# Building a minibinder along a strand of a TrkA family protein

A phenylalanine sits midway along a short β-strand of the target, a TrkA family potassium uptake protein from Candidatus Faeciplasma. That strand and the helices beside it form the site for a 63-residue minibinder. All structures and binding changes here come from computation, and none has been measured.

Target sequence: MKNISVKKDNKEIYGIIGAGRFGFALAHSLAEVGCEIIVLDKDPDRIKEVLSFTDNAFIVSGLTKDILSDCGVKNCDTVVVCIGEQIDTSILTTLNVLELGVKKVIAKASSLEHGAVLEKLGAEVVYPERDRAISLAMKLTSSKIMEYITINGEIDITEILLPTVPDGATVMSYGFRNKFGLNLIAIKHGETIITDIGPDTAVYSGDTVVVCGKRSDITKFEATL

Starting binder: MSRRERIQRIPTAKRNVRILRAPVEDEGGERLVTLGVPVEDEDLEQADELVEIAEEILEELQA

Predicted starting complex, target first:
């Protein structure tokens, strides 16, 4: 009987189906960090572009289970379906990938309704355009905050510029935790990053602080600047 | 040796899958690029056109 092993535990492999704007950027970014990837697209010009940074790609005329299997999709630890033009193709391809037994399937959705169907099939759903627009709106409405990480939409790790700080201020006297509920992780002073933070650590005008806290607390803090 | 002569067609278990492999040199050194062309089961003749396109892609990468 032929080998039954579907996936190798010792190496993470990503399958990217569709090399349009989102899929191309994803493939490029994964390759830059050294991940093993395979890319499938019907457009030979797109495949030519990805081969400049990856070693394995497929020009596909269809996305049936047989074609996906022949491309090695069933051996991927994660597959990302980046089909945004045709909702029916997106749904059918996602189903086919899931039926091949791929454990983590992420699919791009063009609408909430499209995403709801993909989620019911068992895929994790991303909304690149919507999420990017929300992120941009946050940056446009705040010049002092640069968000790094959001947890459950409630807790942020973010950079905050301190335009003005009283002379002689320290971490303790400024009151990041006690007055504002913010946990100070680092201070960026010019090109220098200070991570060994104590109560007597100095804080200066123009410094950027990296904090963890509730979004509401960060917003209140930014309003005092 | 010409760029086309460095492109190797890899035998596969399925007649409807065509695998090409070629060495490509870049700033990081030589790497081996694999470009597959799976086709629908019923029409292996159309695969020849896609394989030709795939060979052209590999040849341009070897430039």
């Amino acid at each position: 009987m032929k080998n039954i092993s579907v996936k190798k535990d010792n190496k993470e492999i990503y399958g990217i189906i569709g090399a349009g704007r989102f899929g191309f950027a994803l493939a490029h970014s994964l390759a830059e960090v050294g991940c093993e990837i395979i890319v499938l697209d019907k457009d030979p010009d797109r495949i030519k572009e990805v081969l400049s940074f990856t070693d394995n790609a497929f020009i596909v005329s269809g996305l049936t289970k047989d074609i996906l299997s022949d491309c090695g999709v069933k051996n991927c630890d994660t597959v990302v379906v980046c089909i945004g033009e045709q909702i029916d193709t997106s749904i059918l391809t996602t189903l086919n990938v899931l039926e091949l037994g791929v454990k983590k399937v992420i699919a791009k959705a063009s609408s909430l309704e499209h995403g709801a169907v993909l989620e019911k099939l068992g895929a994790e759903v991303v909304y690149p355009e919507r999420d990017r627009a929300i992120s941009l709106a946050m940056k446009l409405t705040s010049s002092k905050i640069m968000e790094y990480i959001t947890i459950n939409g409630e807790i942020d790790i973010t950079e905050i510029l301190l335009p003005t700080v009283p002379d002689g201020a320290t971490v303790m006297s400024y009151g990041f935790r006690n007055k504002f509920g913010l946990n100070l992780i680092a201070i960026k002073h010019g090109e220098t990053i200070i991570t060994d933070i104590g109560p007597d650590t100095a804080v200066y005008s123009g410094d950027t602080v990296v904090v963890c806290g509730k979004r509401s607390d960060i917003t209140k803090f930014e309003a005092t600047l | 040796m010409s760029r086309r002569e460095r492109i190797q067609r890899i035998p596969t278990a399925k007649r409807n899958v065509r695998i090409l492999r070629a060495p490509v040199e870049d700033e990081g050194g030589e790497r081996l690029v694999t470009l597959g062309v799976p086709v629908e089961d019923e029409d292996l003749e159309q695969a020849d056109e896609l394989v030709e396109i795939a060979e052209e892609i590999l040849e341009e990468l070897q430039a």

At the start, the binder's second strand pairs with the target's: T34 and G36 make backbone hydrogen bonds to target D55, A57 and I59. The binder's helix lies against target P44, K48 and L51, while binder K14 and V17 reach target D70.

## L35F

In this model, L35F appears to leave the binder far worse at binding the target. Binder L35, on the pairing strand, rests against target L51 and I59, whereas the phenylalanine variant cannot be placed reliably. The ring is probably too bulky and rigid for a space that suits a branched aliphatic side chain. Leucine stays.

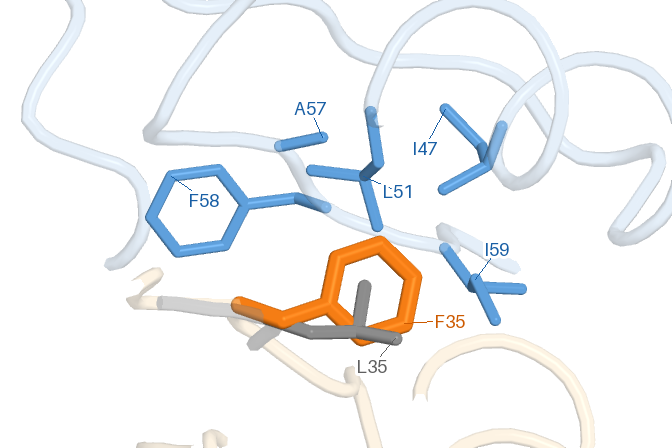
L35F laid onto the earlier design's pose near target L51, A57 and I59, with the old side chain gray, the new one orange and target residues blue. The close-ups each come from a single predicted structure, whose polar contacts are dashed; the text counts only contacts that most of the models share.

## L50Y

Following L50Y, the complex with the target is predicted to be more stable. Neither side chain at this helix position makes a persistent target contact here. Elsewhere, binder N16 gains hydrogen bonds to target D70 and contact with I67, while binder K14 loses its salt bridge to D70 and binder P38 leaves target F58 and V60. The benefit may be indirect, as these exchanges do not clearly explain it. This variant becomes the running best.

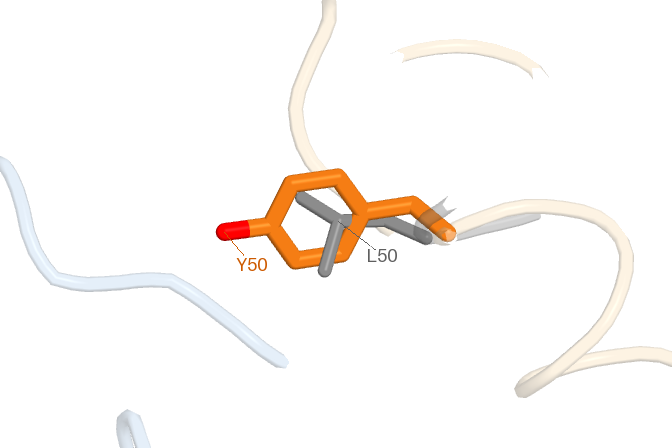
L50Y, with no target residue close enough to be drawn.

## E40A and A47L

The computed effect of E40A with A47L is a probable improvement. Binder E40, in the loop after the pairing strand, has no lasting contact in the running best, but A40 makes a backbone hydrogen bond to target S61. Helix position 47 has no lasting contact before or after. The K14 salt bridge and the lost P38 contacts return, and N16 gives up its new ones.

The loop may settle more easily against S61, but neither substitution is tested alone, so neither can take the credit. Both are carried forward.

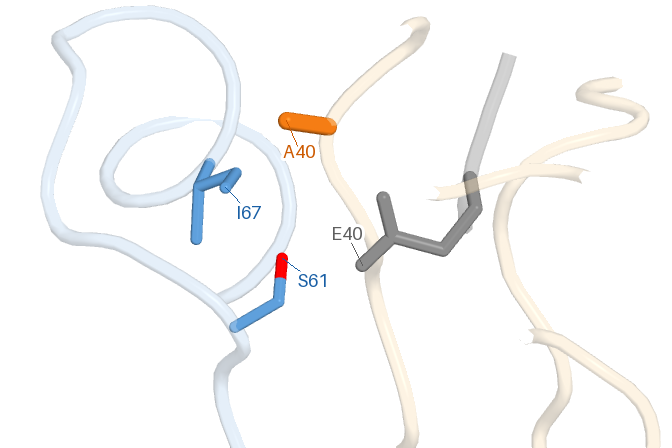
E40A near target S61 and I67, with the old binder laid onto the new pose.

## L32W

The L32W variant, modelled with the target, is seemingly no different as a binder. Although position 32 lies on the pairing strand, leucine and tryptophan both only graze target D55, so the larger ring finds little to bury. A hydrogen bond from binder N16 to target D70 reappears without evident benefit. L32 is retained.

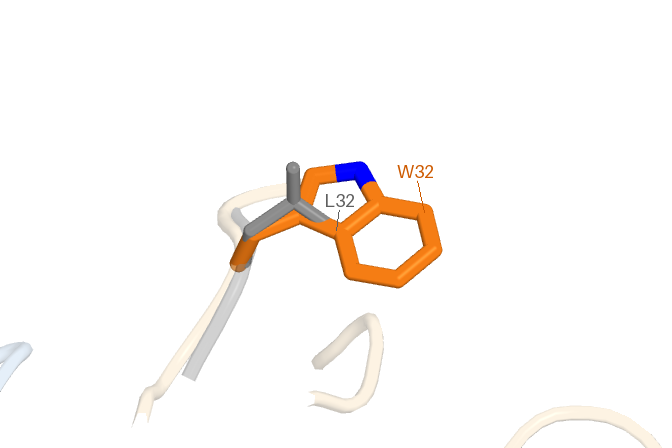
L32W, with no target residue near enough to appear.

## R31N

Adding R31N to the binder is predicted to make binding much weaker. Binder R31 hydrogen-bonds to the backbone of target L51, S52 and T54 and forms a salt bridge with D55. Asparagine merely brushes D55.

The end of a helix exposes carbonyls, and arginine's long, positive side chain can serve both these and a nearby carboxylate. Asparagine presumably lacks the reach, and it carries no charge. R31 stays.

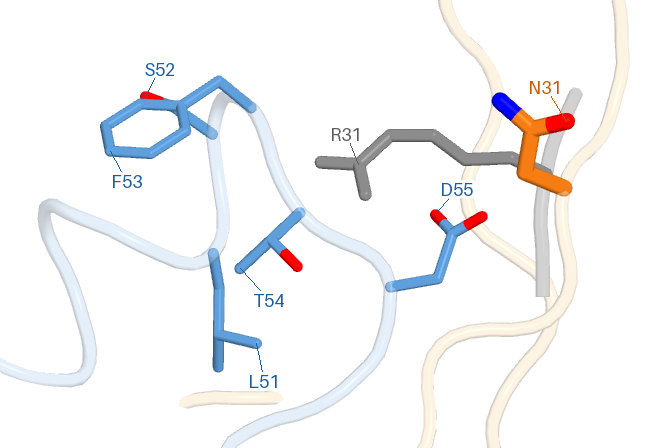
R31N beside target L51, S52, T54 and D55.

## R31N and L61R

With R31N and L61R together, binding is expected to fall far below that of the running best. Beforehand, binder R31 holds the end of the target helix and binder L61 leans on target L51; afterwards, no dependable binding arrangement emerges. A charge beside L51 looks unfavorable, but R31N is already very costly alone, so the share due to L61R is unknown. Neither is kept.

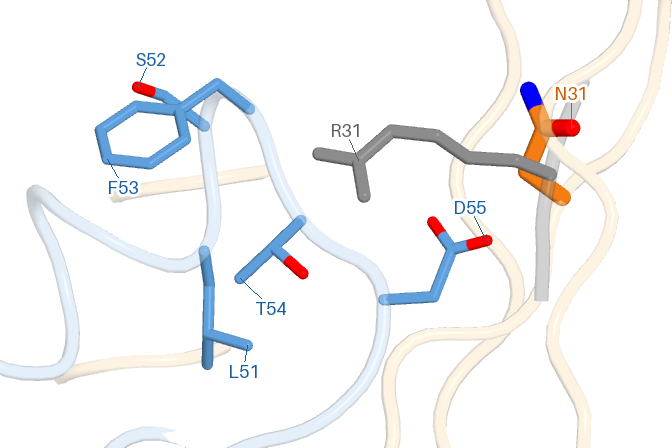
R31N near target L51, S52, T54 and D55, with the variant laid onto the earlier design's pose.

## G36L and A40I

G36L with A40I appears, in this model, to leave the binder much poorer at binding. Binder G36 pairs its backbone with target A57 and I59, and A40 bonds to target S61. The variant has no trustworthy placement.

A leucine replacing glycine could crowd the target around F58, and a β-branched isoleucine could restrict the loop. The two effects cannot be separated, and both substitutions are dropped.

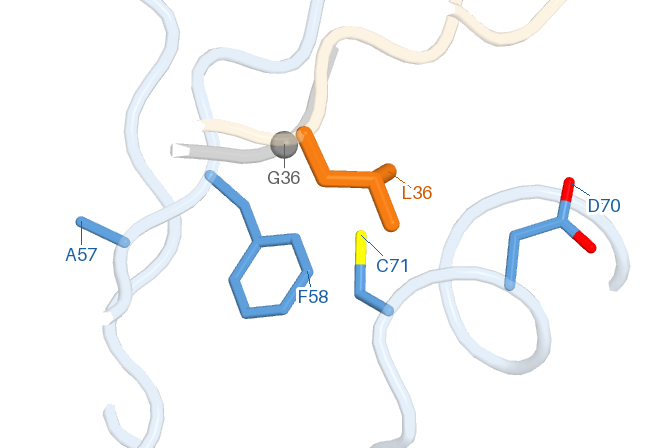
G36L near target A57, F58, D70 and C71.

## P38V

After P38V, the predicted complex is more stable. Binder P38, at the end of the pairing strand, touches target F58, V60 and I67. Valine keeps F58 and I67, loses V60, adds D70 and C71, and makes backbone hydrogen bonds with target I59 and S61. Binder N16 also regains a hydrogen bond to D70.

Proline has no amide hydrogen to donate. Valine supplies one and favors strand geometry, so it probably helps by extending the pairing while still covering the hydrophobic patch. This is the new running best.

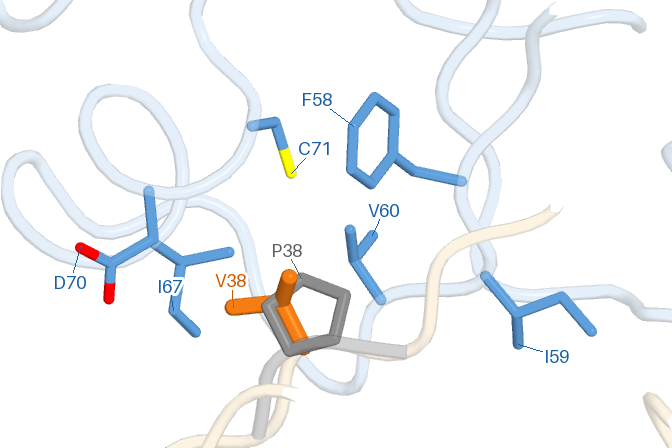
P38V among target F58, I59, V60, I67, D70 and C71.

## E60F

For predicted binding, E60F is a probable wash. Binder E60, late in the helix, lies along target K48 and forms a salt bridge with it. Phenylalanine keeps the contact without the charge pair. Either the bridge contributes little or a ring against the lysine makes up for it. E60 remains.

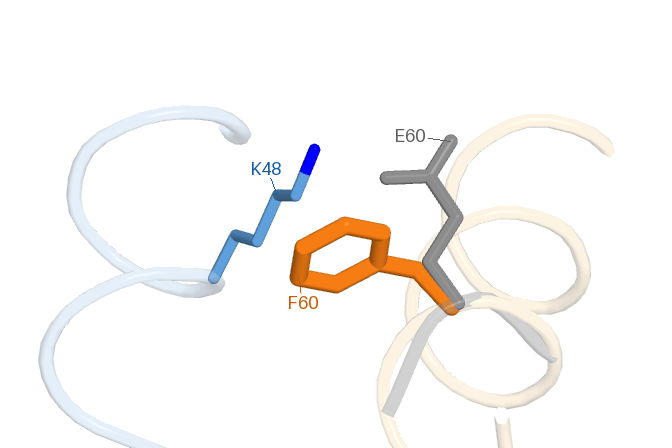
E60F next to target K48.

## D43H

Modelled in the complex, the D43H variant seems to bind about as well as the running best. At this binder loop position, aspartate and histidine both touch and hydrogen-bond to target S61. That suggests the negative charge is dispensable if a polar partner remains. D43 is kept.

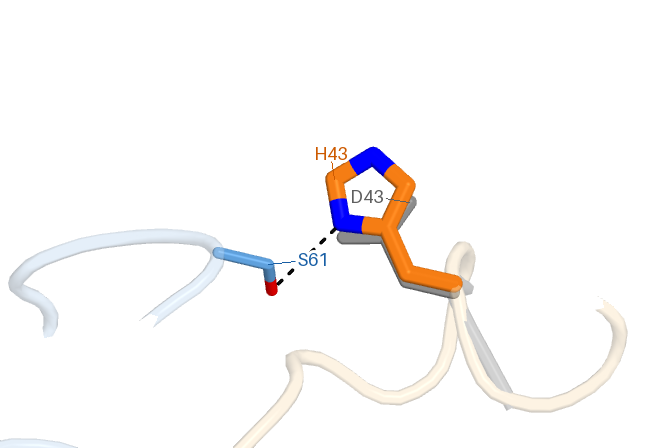
D43H next to target S61.

## Y50F

Adding Y50F should make little difference to predicted binding. In the running best, binder Y50 now rests on target I59, while phenylalanine holds no consistent contact. Neither the hydroxyl nor that contact seems essential, which fits an indirect role for the earlier L50Y. Tyrosine stays.

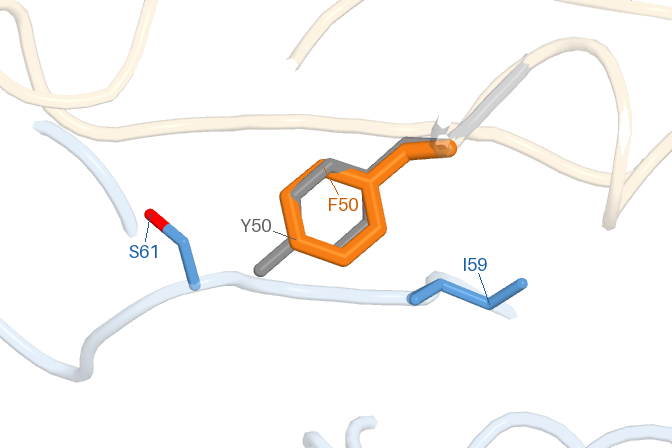
Y50F near target I59 and S61.

## E60W

With E60W, binding is expected to stay level with the running best. Like phenylalanine, tryptophan lies against target K48 and gives up the salt bridge. The position appears tolerant, with no reward for a larger ring, and E60 is retained.

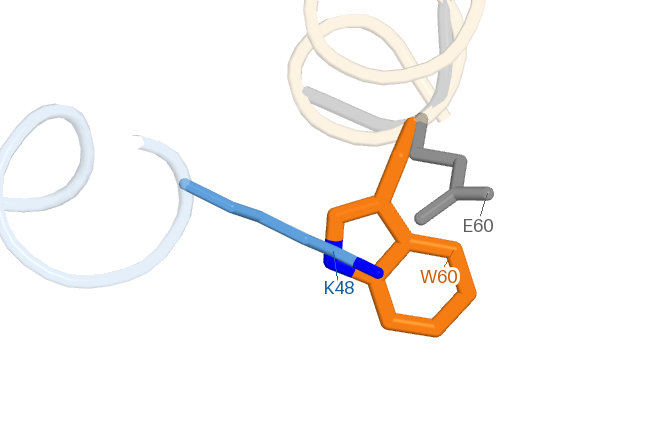
E60W beside target K48.

## A40H

In this model, A40H appears to leave the binder no better or worse at binding. Histidine preserves the backbone hydrogen bond to target S61 and adds contact with target I67. There is evidently room for more than alanine, but the extra contact brings no clear gain. A40 stays.

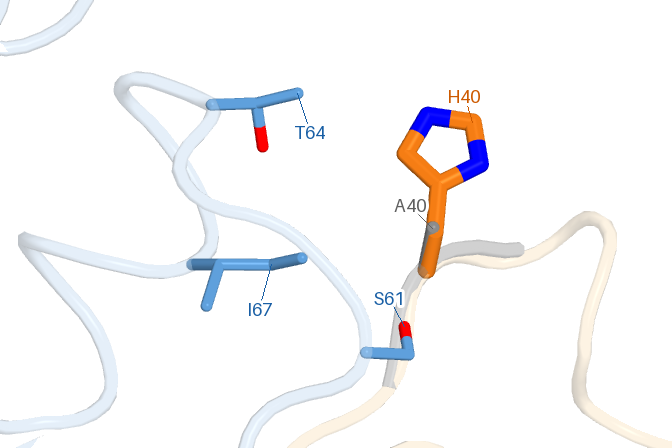
A40H near target S61, T64 and I67.

## D43L

Following D43L, the complex is predicted to be far less stable. Binder D43 hydrogen-bonds to target S61, and the leucine variant finds no convincing way to dock. Leucine is close to aspartate in size but has no polar group. Since histidine is tolerated, the likely problem is lost hydrogen bonding, to S61 or within the loop. The substitution is discarded.

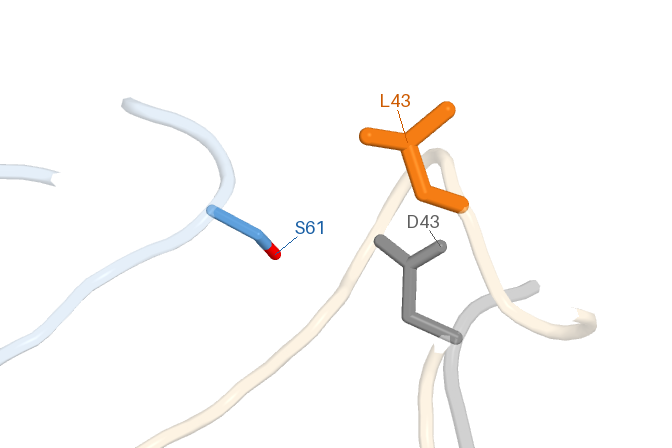
D43L beside target S61.

## L32M and A54S

The computed effect of L32M with A54S is a probable large impairment. Binder L32 only skims target D55, and helix residue A54 only skims target I59, yet the variant cannot be positioned with confidence. Such light contacts do not explain the loss. Tolerance of tryptophan at 32 casts some suspicion on serine, which might disturb the helix's packing, but neither is tested alone. Neither is adopted.

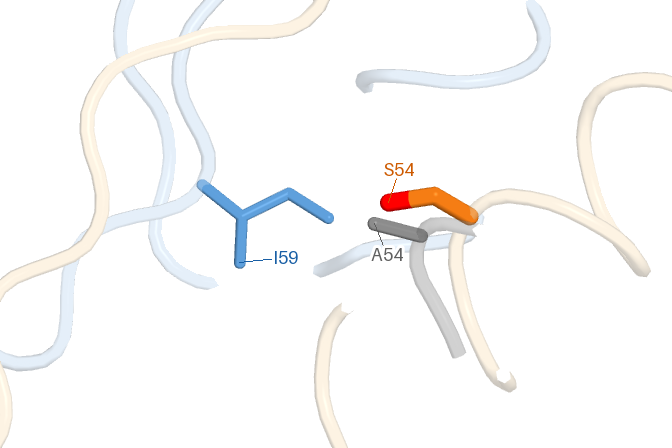
A54S near target I59, with the variant laid onto the earlier design's pose.

## The best design and what the target favors

The best design carries P38V, E40A, A47L and L50Y. It is predicted to bind far better than the start, with a confidently modelled interface.

Final binder: MSRRERIQRIPTAKRNVRILRAPVEDEGGERLVTLGVVVADEDLEQLDEYVEIAEEILEELQA

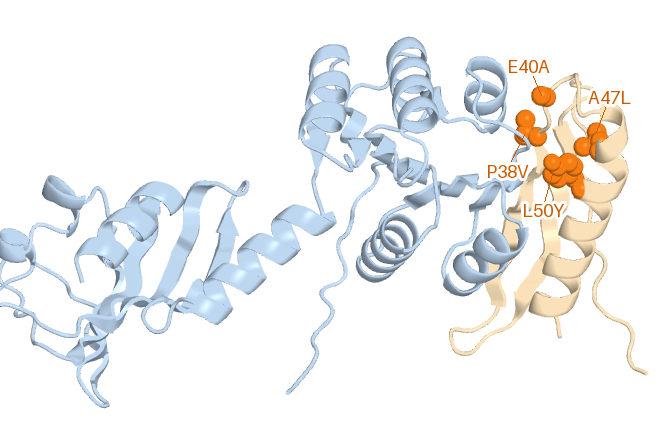
The whole final complex, with the target pale blue, the binder pale orange and side chains that differ from the start as orange spheres.

The predictions favor a binder strand that pairs with the target from D55 to S61, through the backbone of binder positions 34, 36, 38 and 40. Position 38 suits a compact hydrophobic residue with a free amide, such as valine, against target F58, I67 and C71. Position 35 suits leucine between target L51 and I59. At the two ends, the predictions favor arginine at 31, for the target's helix end and D55, and a hydrogen-bonding side chain at 43, for target S61.

Binder K14, N16 and V17 meet target D70, and V33, I53, I57 and L61 cover target P44, K48 and L51, though their individual worth is not established. Larger side chains at 32, 40 and 60 bring no predicted gain, and position 50 takes either tyrosine or phenylalanine.

The predictions argue against phenylalanine at 35, proline at 38, a short neutral residue at 31 and leucine at 43. G36, A54 and L61 are prudent to keep, although their replacements fare badly only in combinations that leave the cause uncertain.